# Designing an antibody against a bacterial DUF904 domain-containing protein

Target, DUF904 domain-containing protein: MSESLETLANEISSIERRVSDALYDALRAQVRDEDAQNAKELEKRLAKVRRSLMKAESLLRGASDD

Starting antibody Fv, numbered sequentially along each chain: VH: QVQLVQSGAEVKKPGSSVKVSCKASGGTISDHPLSWVRQAPGQGLEWMGWILPSIGLTNYAQKFQGRVIITADESSNTAYMELNSLKSEDTAVYYCAKPPDPSSSGSSSSSGGALAIWGQGTMVTVSS VL: DIVLTQTPLSLPVSLGDQASISCRSSQSLQDSDGNYFLHWYLQKPGQSPKLLIYKASNRFSGVPDRFSGSGSGTDFTLKISRVEAEDLGVYFCSQVGPRLALTFGAGTKLELK

Backbone model:
Amino acid sequence: MSESLETLANEISSIERRVSDALYDALRAQVRDEDAQNAKELEKRLAKVRRSLMKAESLLRGASDD
Amino acid sequence: QVQLVQSGAEVKKPGSSVKVSCKASGGTISDHPLSWVRQAPGQGLEWMGWILPSIGLTNYAQKFQGRVIITADESSNTAYMELNSLKSEDTAVYYCAKPPDPSSSGSSSSSGGALAIWGQGTMVTVSS
Amino acid sequence: DIVLTQTPLSLPVSLGDQASISCRSSQSLQDSDGNYFLHWYLQKPGQSPKLLIYKASNRFSGVPDRFSGSGSGTDFTLKISRVEAEDLGVYFCSQVGPRLALTFGAGTKLELK
């Protein structure tokens, strides 16, 4: 059985929400000065991951390419 | 020091939408969450949400979830707040505000997320 | 959600009086380092709010030393040692919580008797 592109897009969207949750935690750690340098580096990495997931979702849903 | 200048007052009908702009000068909005806070006449301050412009990440107060859209355009150094399905109780002054720049108080972590920089406010009146 | 309760809601004073404004949170605001992410703002009539005190006790740049903040856990206080005319207005406490969500107290209006 093949998965629809819409099903795959929904799974990517779910992962993106989990990445966003981790981003909120990294931002809060920086505000509270809790291992802030490591939290900043994690934020930078998670931001790149989030951007890639959003692009992947867009492609799966057939949105305009940019 | 960064200054935030907001768009002018608006008069709206119930059921319509409003979009308020907040342009920064003397610094960037990019690396700290920028908040929107409103104040109904004679009332207190109510946080609506924030955006981190560098990545487009937002968080909205539950009361406004589904009605508010906060966006930013880093190239114009401008944030926007759009409030949909307006009601008379949405009549308020809307402020944008952000934590201080690192040079004035250190990193955002040293200020604890306190809002040091405020726009002048935008009056939005919703009346039938 | 964290609720901030300010008392009193109105504080009539004479110039030169000492003033004390309370902010109580529904949950402890203490972080792992003992810092409290509670902030104080003053809003004068017709103006935007201005930051006075951040992290419970730190005066923001340019704030006179007659302003002081204190407190721990759930109970926080802003004190003004000698009230001046420029101090009149509404004082708000605020906190920064999970996901950097903010809440504000209802405000305390400092006004002349």

Every structure here is computed, and every verdict on binding is a prediction from a modeled interface rather than a measurement.

## Trial 1: heavy-chain p.Ser109Ala

Heavy-chain Ser109, in CDR-H3, rests against target Asp33. What happens when alanine removes its hydroxyl?

Prediction: Modeled binding is essentially unchanged, so the starting design stays. Ala109 only grazes Asp33, which suggests that the serine's contact contributes little.

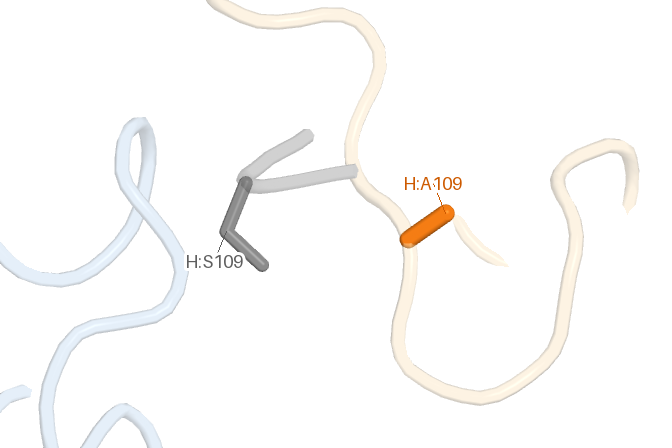
Heavy-chain p.Ser109Ala, with the old side chain in gray and the new in orange; target residues, blue in these close-ups, are too distant to appear. Throughout, dashed lines are the polar contacts of just the one model drawn; the text goes by what most predictions agree on, which may be fewer bonds.

## Trial 2: light-chain p.Asp31Thr and p.Arg99Tyr

Light-chain Asp31, in CDR-L1, touches target Arg32 and lies near the like-charged Glu34. Light-chain Arg99, in CDR-L3, forms a salt bridge with target Asp21 and leans on Tyr24. How do two neutral replacements fare?

Prediction: The pair is predicted to diminish binding sharply and is dropped. The model finds no reliable pose, so there are no new contacts to read, and neither substitution can be singled out.

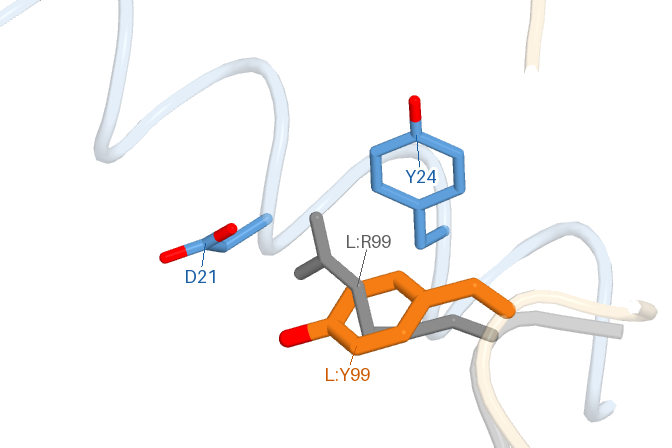
Light-chain p.Arg99Tyr with target Asp21 and Tyr24.

## Trial 3: heavy-chain p.Ser109Tyr and light-chain p.Arg99Lys

Heavy-chain Ser109 meets target Asp33, while light-chain Arg99 engages target Asp21 and Tyr24. What comes of an aromatic ring at the first position and a different positive side chain at the second?

Prediction: The pair is predicted to boost binding, and both substitutions carry forward in the best design so far. Tyr109 lies against target Gln30 and Val31, while Lys99 preserves arginine's contacts. The ring may bury more of the target's helix, but the two changes share the credit.

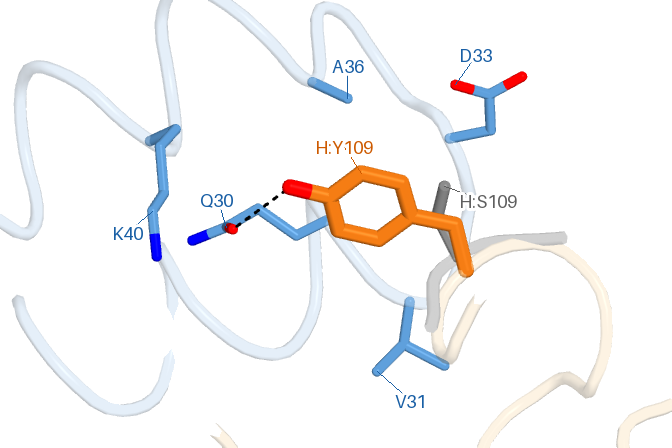
Heavy-chain p.Ser109Tyr with target Gln30, Val31, Asp33, Ala36 and Lys40.

## Trial 4: heavy-chain p.Gly112Ile

Heavy-chain Gly112, in CDR-H3, just brushes target Val31. What does a branched hydrophobic side chain do here?

Prediction: The design is far less likely to bind, by the model, so glycine stays. Ile112 does reach Val31, but light-chain Leu100 loses it. Light-chain Asp31 and Phe37 also leave target Arg32, which pairs with light-chain Asp33 instead. The added bulk probably displaces neighbors, and the loop may need glycine's flexibility.

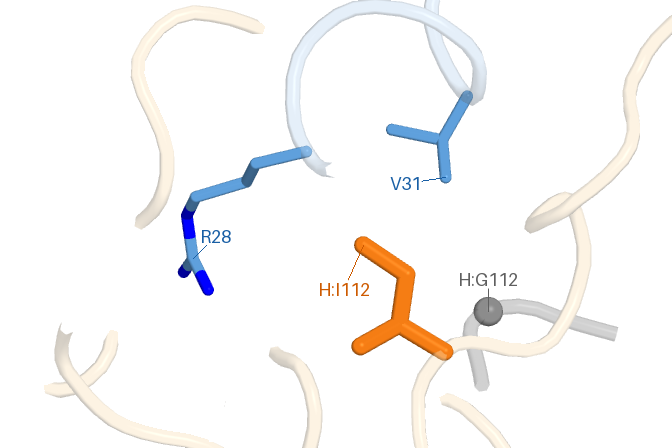
Heavy-chain p.Gly112Ile with target Arg28 and Val31.

## Trial 5: light-chain p.Phe37Tyr

Light-chain Phe37, in CDR-L1, sits against target Val31 and Arg32. Does adding a hydroxyl to its ring matter?

Prediction: The predicted effect is positive, and Tyr37 joins the best design so far. The ring keeps its partners while the surroundings adjust. Light-chain Asp31 gains a salt bridge to target Arg28, heavy-chain Trp50 reaches target Leu27, and heavy-chain Asp31 gains a backbone hydrogen bond with target Lys40.

Some contacts go: light-chain Lys99's bridge to target Asp21, light-chain Asp31's packing against Arg32, and heavy-chain Tyr109's contact with Gln30. A more polar ring plausibly suits this arginine-rich patch, although the gain may come from the wider resettling.

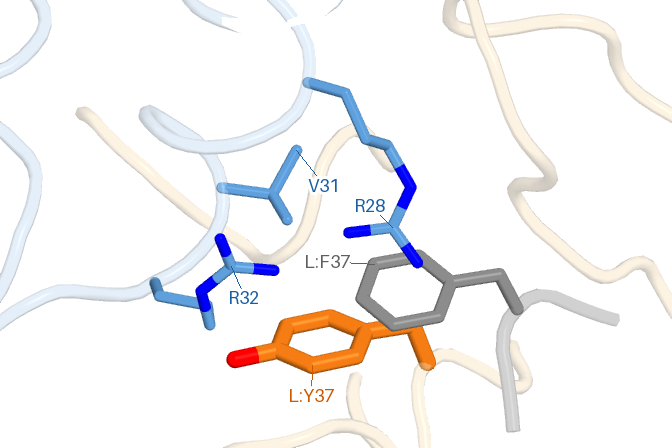
Light-chain p.Phe37Tyr with target Arg28, Val31 and Arg32.

## Trial 6: heavy-chain p.Leu57Phe

Heavy-chain Leu57, in CDR-H2, nestles against target Leu23 and Tyr24. How does a larger hydrophobic residue fare?

Prediction: This substitution is predicted to diminish binding and is set aside. Phe57 spreads further, adding target Ser20, Leu27 and Arg50. However, heavy-chain Leu52 leaves Leu27, and the backbone hydrogen bonds from heavy-chain Ile55 to Arg50 and Thr58 to Tyr24 disappear. The ring seems to push its own loop out of place.

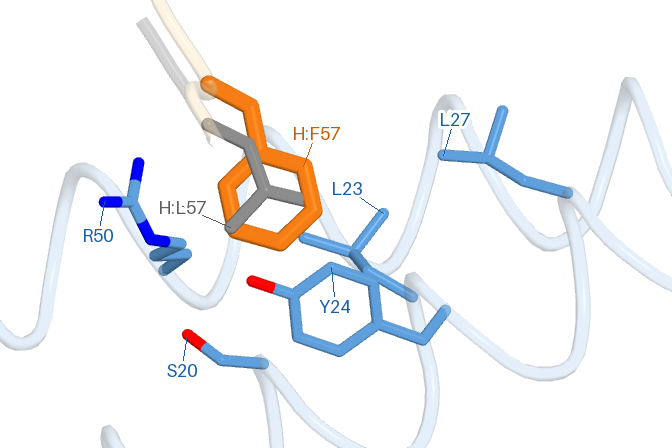
Heavy-chain p.Leu57Phe with target Ser20, Leu23, Tyr24, Leu27 and Arg50.

## Trial 7: light-chain p.Lys99Leu

In the best design so far, light-chain Lys99 lies along target Tyr24. What if uncharged leucine takes its place?

Prediction: The predicted effect is strongly negative, and lysine remains. Leu99 still touches Tyr24, but heavy-chain Trp50 and Leu57 lose target Leu27 and Leu23, respectively, and light-chain Val96 loses its backbone hydrogen bond with target Arg28. A long, positive side chain near target Asp21 may help orient the antibody even without a steady salt bridge.

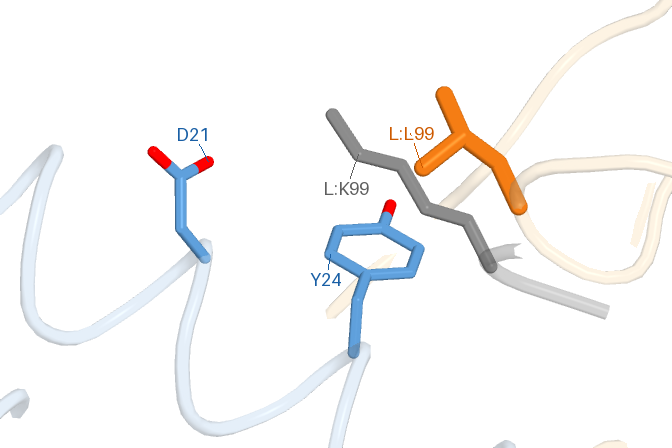
Light-chain p.Lys99Leu with target Asp21 and Tyr24.

## Trial 8: light-chain p.Lys55His

Light-chain Lys55, in CDR-L2, makes only glancing contact with target Asp33. What does histidine change?

Prediction: By the model, binding becomes much less likely, so the substitution is dropped. His55 has no lasting target contact, while heavy-chain Tyr109 regains target Gln30 and Val31 and light-chain Lys99 bridges to Asp21 again. These contacts do not explain the drop, though lost attraction to target Asp33 could contribute.

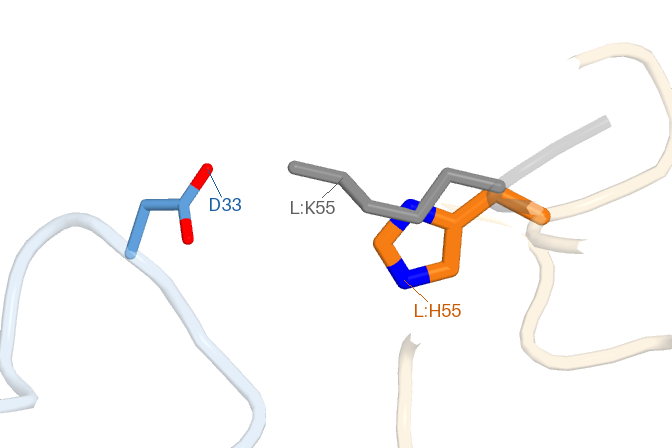
Light-chain p.Lys55His with target Asp33.

## Trial 9: heavy-chain p.Leu52Val

Heavy-chain Leu52, in CDR-H2, meets target Leu27. How does the shorter valine compare?

Prediction: Valine is predicted to diminish binding, and leucine stays. Val52 still touches Leu27, but heavy-chain Asp31 loses its hydrogen bond with target Lys40. Light-chain Ser32 and Lys99 gain polar contacts, apparently without compensating. Valine probably fills this hydrophobic spot less snugly.

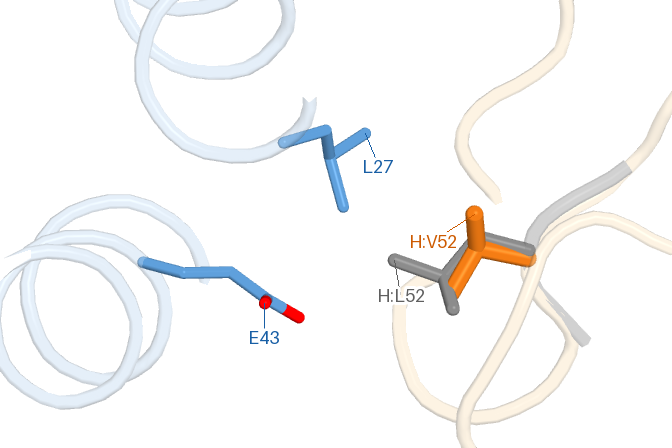
Heavy-chain p.Leu52Val with target Leu27 and Glu43.

## Trial 10: light-chain p.Ser32Leu

Light-chain Ser32, in CDR-L1, skims target Arg32. What happens with a bigger, nonpolar side chain?

Prediction: The predicted effect is negative, so serine is retained. Leu32 settles against Arg32, and light-chain Lys99 recovers its bridge to target Asp21. The contacts offer no clear cause, but leucine may be a poor match for such charged surroundings.

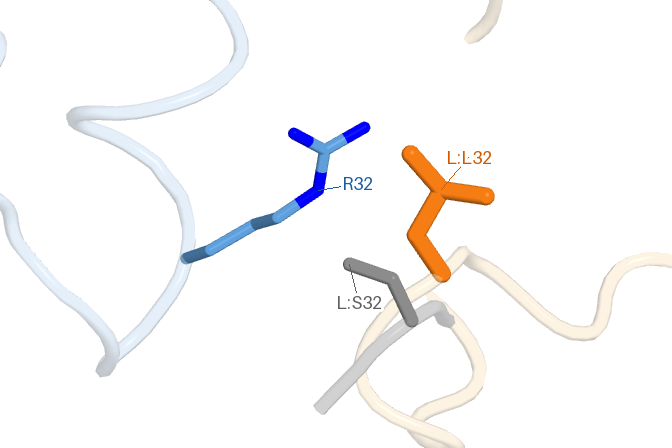
Light-chain p.Ser32Leu with target Arg32.

## Trial 11: heavy-chain p.Leu52Glu

Heavy-chain Leu52 makes a hydrophobic contact with target Leu27. How does a negative charge fare in its place?

Prediction: The design is less likely to bind, by the model, and is not kept. Glu52 gives up Leu27 for a salt bridge with target Lys40, close to the like-charged Glu43. Heavy-chain Ile55 loses its hydrogen bond with target Arg50, and Leu57 leaves Leu23. Together with the valine result, this suggests that the position needs leucine's hydrophobic reach.

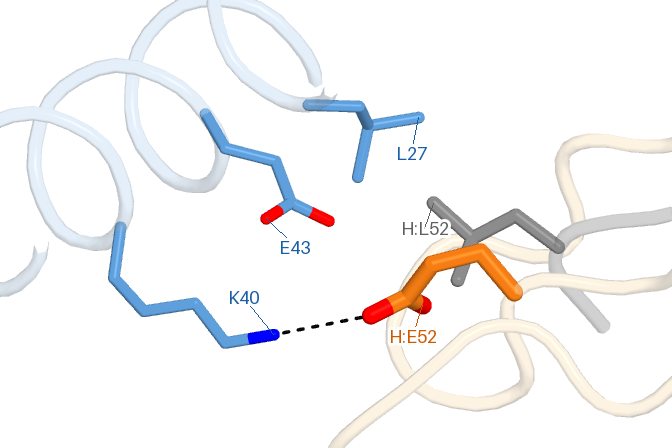
Heavy-chain p.Leu52Glu with target Leu27, Lys40 and Glu43.

## Trial 12: heavy-chain p.Leu57Ile and light-chain p.Lys99Ile

Heavy-chain Leu57 touches target Leu23 and Tyr24, and light-chain Lys99 also meets Tyr24. What does isoleucine do at both positions?

Prediction: The combined predicted effect is strongly negative, and neither substitution is kept. No dependable pose emerges. Losing the positive side chain at 99 would echo trial 7, but the share due to Ile57 is unknown.

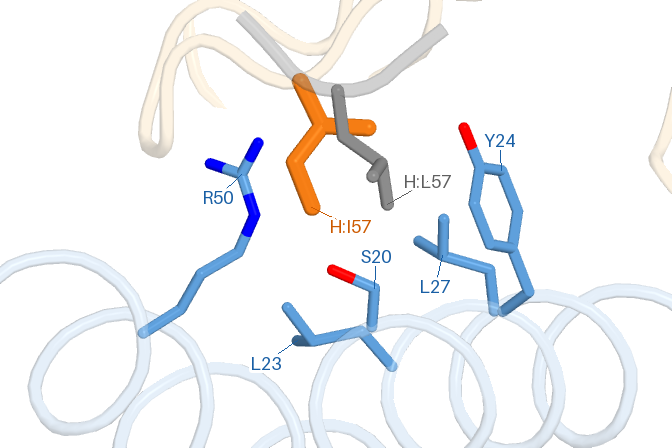
Heavy-chain p.Leu57Ile with target Ser20, Leu23, Tyr24, Leu27 and Arg50.

## Trial 13: light-chain p.Asp31Tyr and p.Asp33Lys

Light-chain Asp31 forms salt bridges with target Arg28 and Arg32, and light-chain Asp33 rests against Arg32. What follows when one becomes aromatic and the other positive?

Prediction: Together they are predicted to diminish binding, so both aspartates stay. Tyr31 touches Arg32 but cannot form salt bridges, and Lys33 finds no stable partner. Light-chain Val96 also loses its hydrogen bond with Arg28. The target's arginines likely prefer an acidic loop, though the two effects cannot be separated.

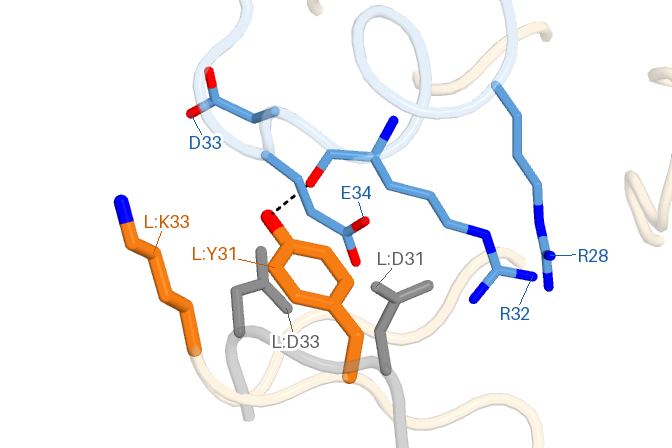
Light-chain p.Asp31Tyr and p.Asp33Lys with target Arg28, Arg32, Asp33 and Glu34.

## Trial 14: heavy-chain p.Thr58Phe

Heavy-chain Thr58, in CDR-H2, makes a backbone hydrogen bond with target Tyr24. Does swapping in phenylalanine make a difference?

Prediction: The predicted effect is about neutral, and threonine stays. Phe58 keeps the bond, although heavy-chain Leu57 loses target Leu23. A contact made through the backbone probably depends little on the side chain.

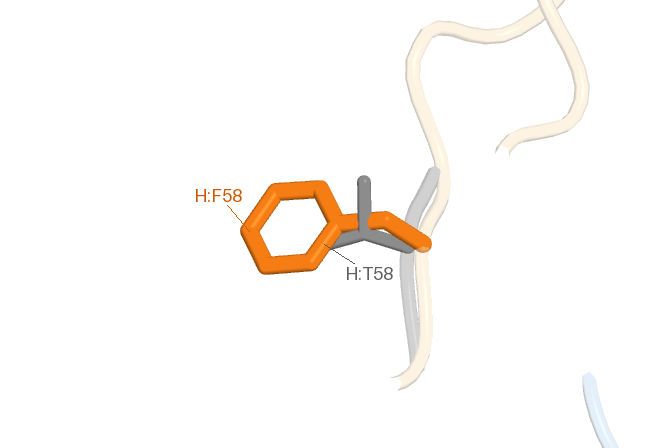
Heavy-chain p.Thr58Phe, with no target residue near enough to be drawn.

## Trial 15: light-chain p.Leu100Tyr

Light-chain Leu100, in CDR-L3, lies against target Leu27 and Arg28. How does tyrosine compare?

Prediction: The design is about as likely to bind, by the model, so leucine remains. Tyr100 keeps these contacts and adds target Val31. The site appears to have room for a ring without rewarding it.

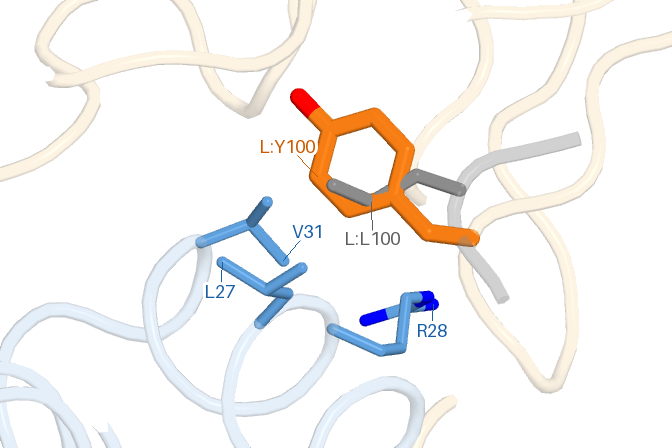
Light-chain p.Leu100Tyr with target Leu27, Arg28 and Val31.

## The overall best design

The best design comes from trial 5 and carries heavy-chain p.Ser109Tyr with light-chain p.Phe37Tyr and p.Arg99Lys. It is predicted to bind far better than the start, with a confidently modeled interface.

Final sequence: VH: QVQLVQSGAEVKKPGSSVKVSCKASGGTISDHPLSWVRQAPGQGLEWMGWILPSIGLTNYAQKFQGRVIITADESSNTAYMELNSLKSEDTAVYYCAKPPDPSSSGSSYSSGGALAIWGQGTMVTVSS VL: DIVLTQTPLSLPVSLGDQASISCRSSQSLQDSDGNYYLHWYLQKPGQSPKLLIYKASNRFSGVPDRFSGSGSGTDFTLKISRVEAEDLGVYFCSQVGPKLALTFGAGTKLELK

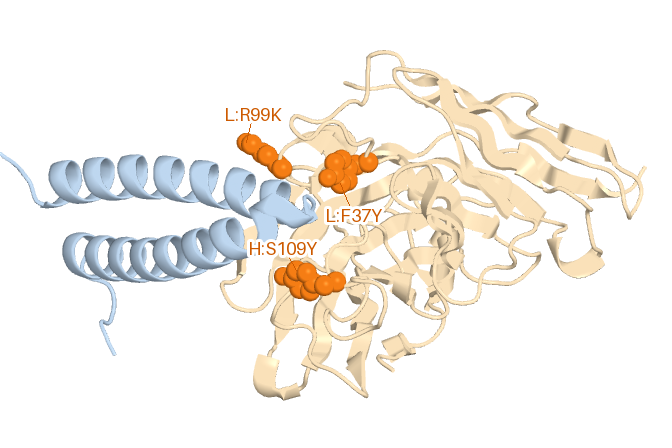
The final complex, with the target in pale blue, the antibody in pale orange and the substituted side chains as orange spheres.

## What this target wants from a binder

The predictions favor close hydrophobic packing along target Leu23, Tyr24 and Leu27. Heavy-chain Trp50, Leu52, Ile55 and Leu57 supply it, alongside light-chain position 100, where leucine or tyrosine serves. Leucine is the preferred fit among the residues tried at heavy-chain 52 and 57. Backbone hydrogen bonds link heavy-chain Ile55 to target Arg50, heavy-chain Thr58 to Tyr24, and light-chain Val96 and Gly97 to Arg28.

Around target Arg28, Val31 and Arg32, the model favors an acidic CDR-L1, with light-chain Asp31 and Asp33, a small polar Ser32 and tyrosine at 37. It also favors lysine at light-chain 55 and a long, positive side chain at light-chain 99, near target Asp21 and Tyr24. Heavy-chain Tyr109 helped only as part of a pair and is not among the final design's main contacts.

The predictions argue against removing those charges, making heavy-chain 52 shorter or acidic, and adding bulk at heavy-chain 57 or 112. Extra contacts for one side chain are a poor trade when its neighbors lose theirs.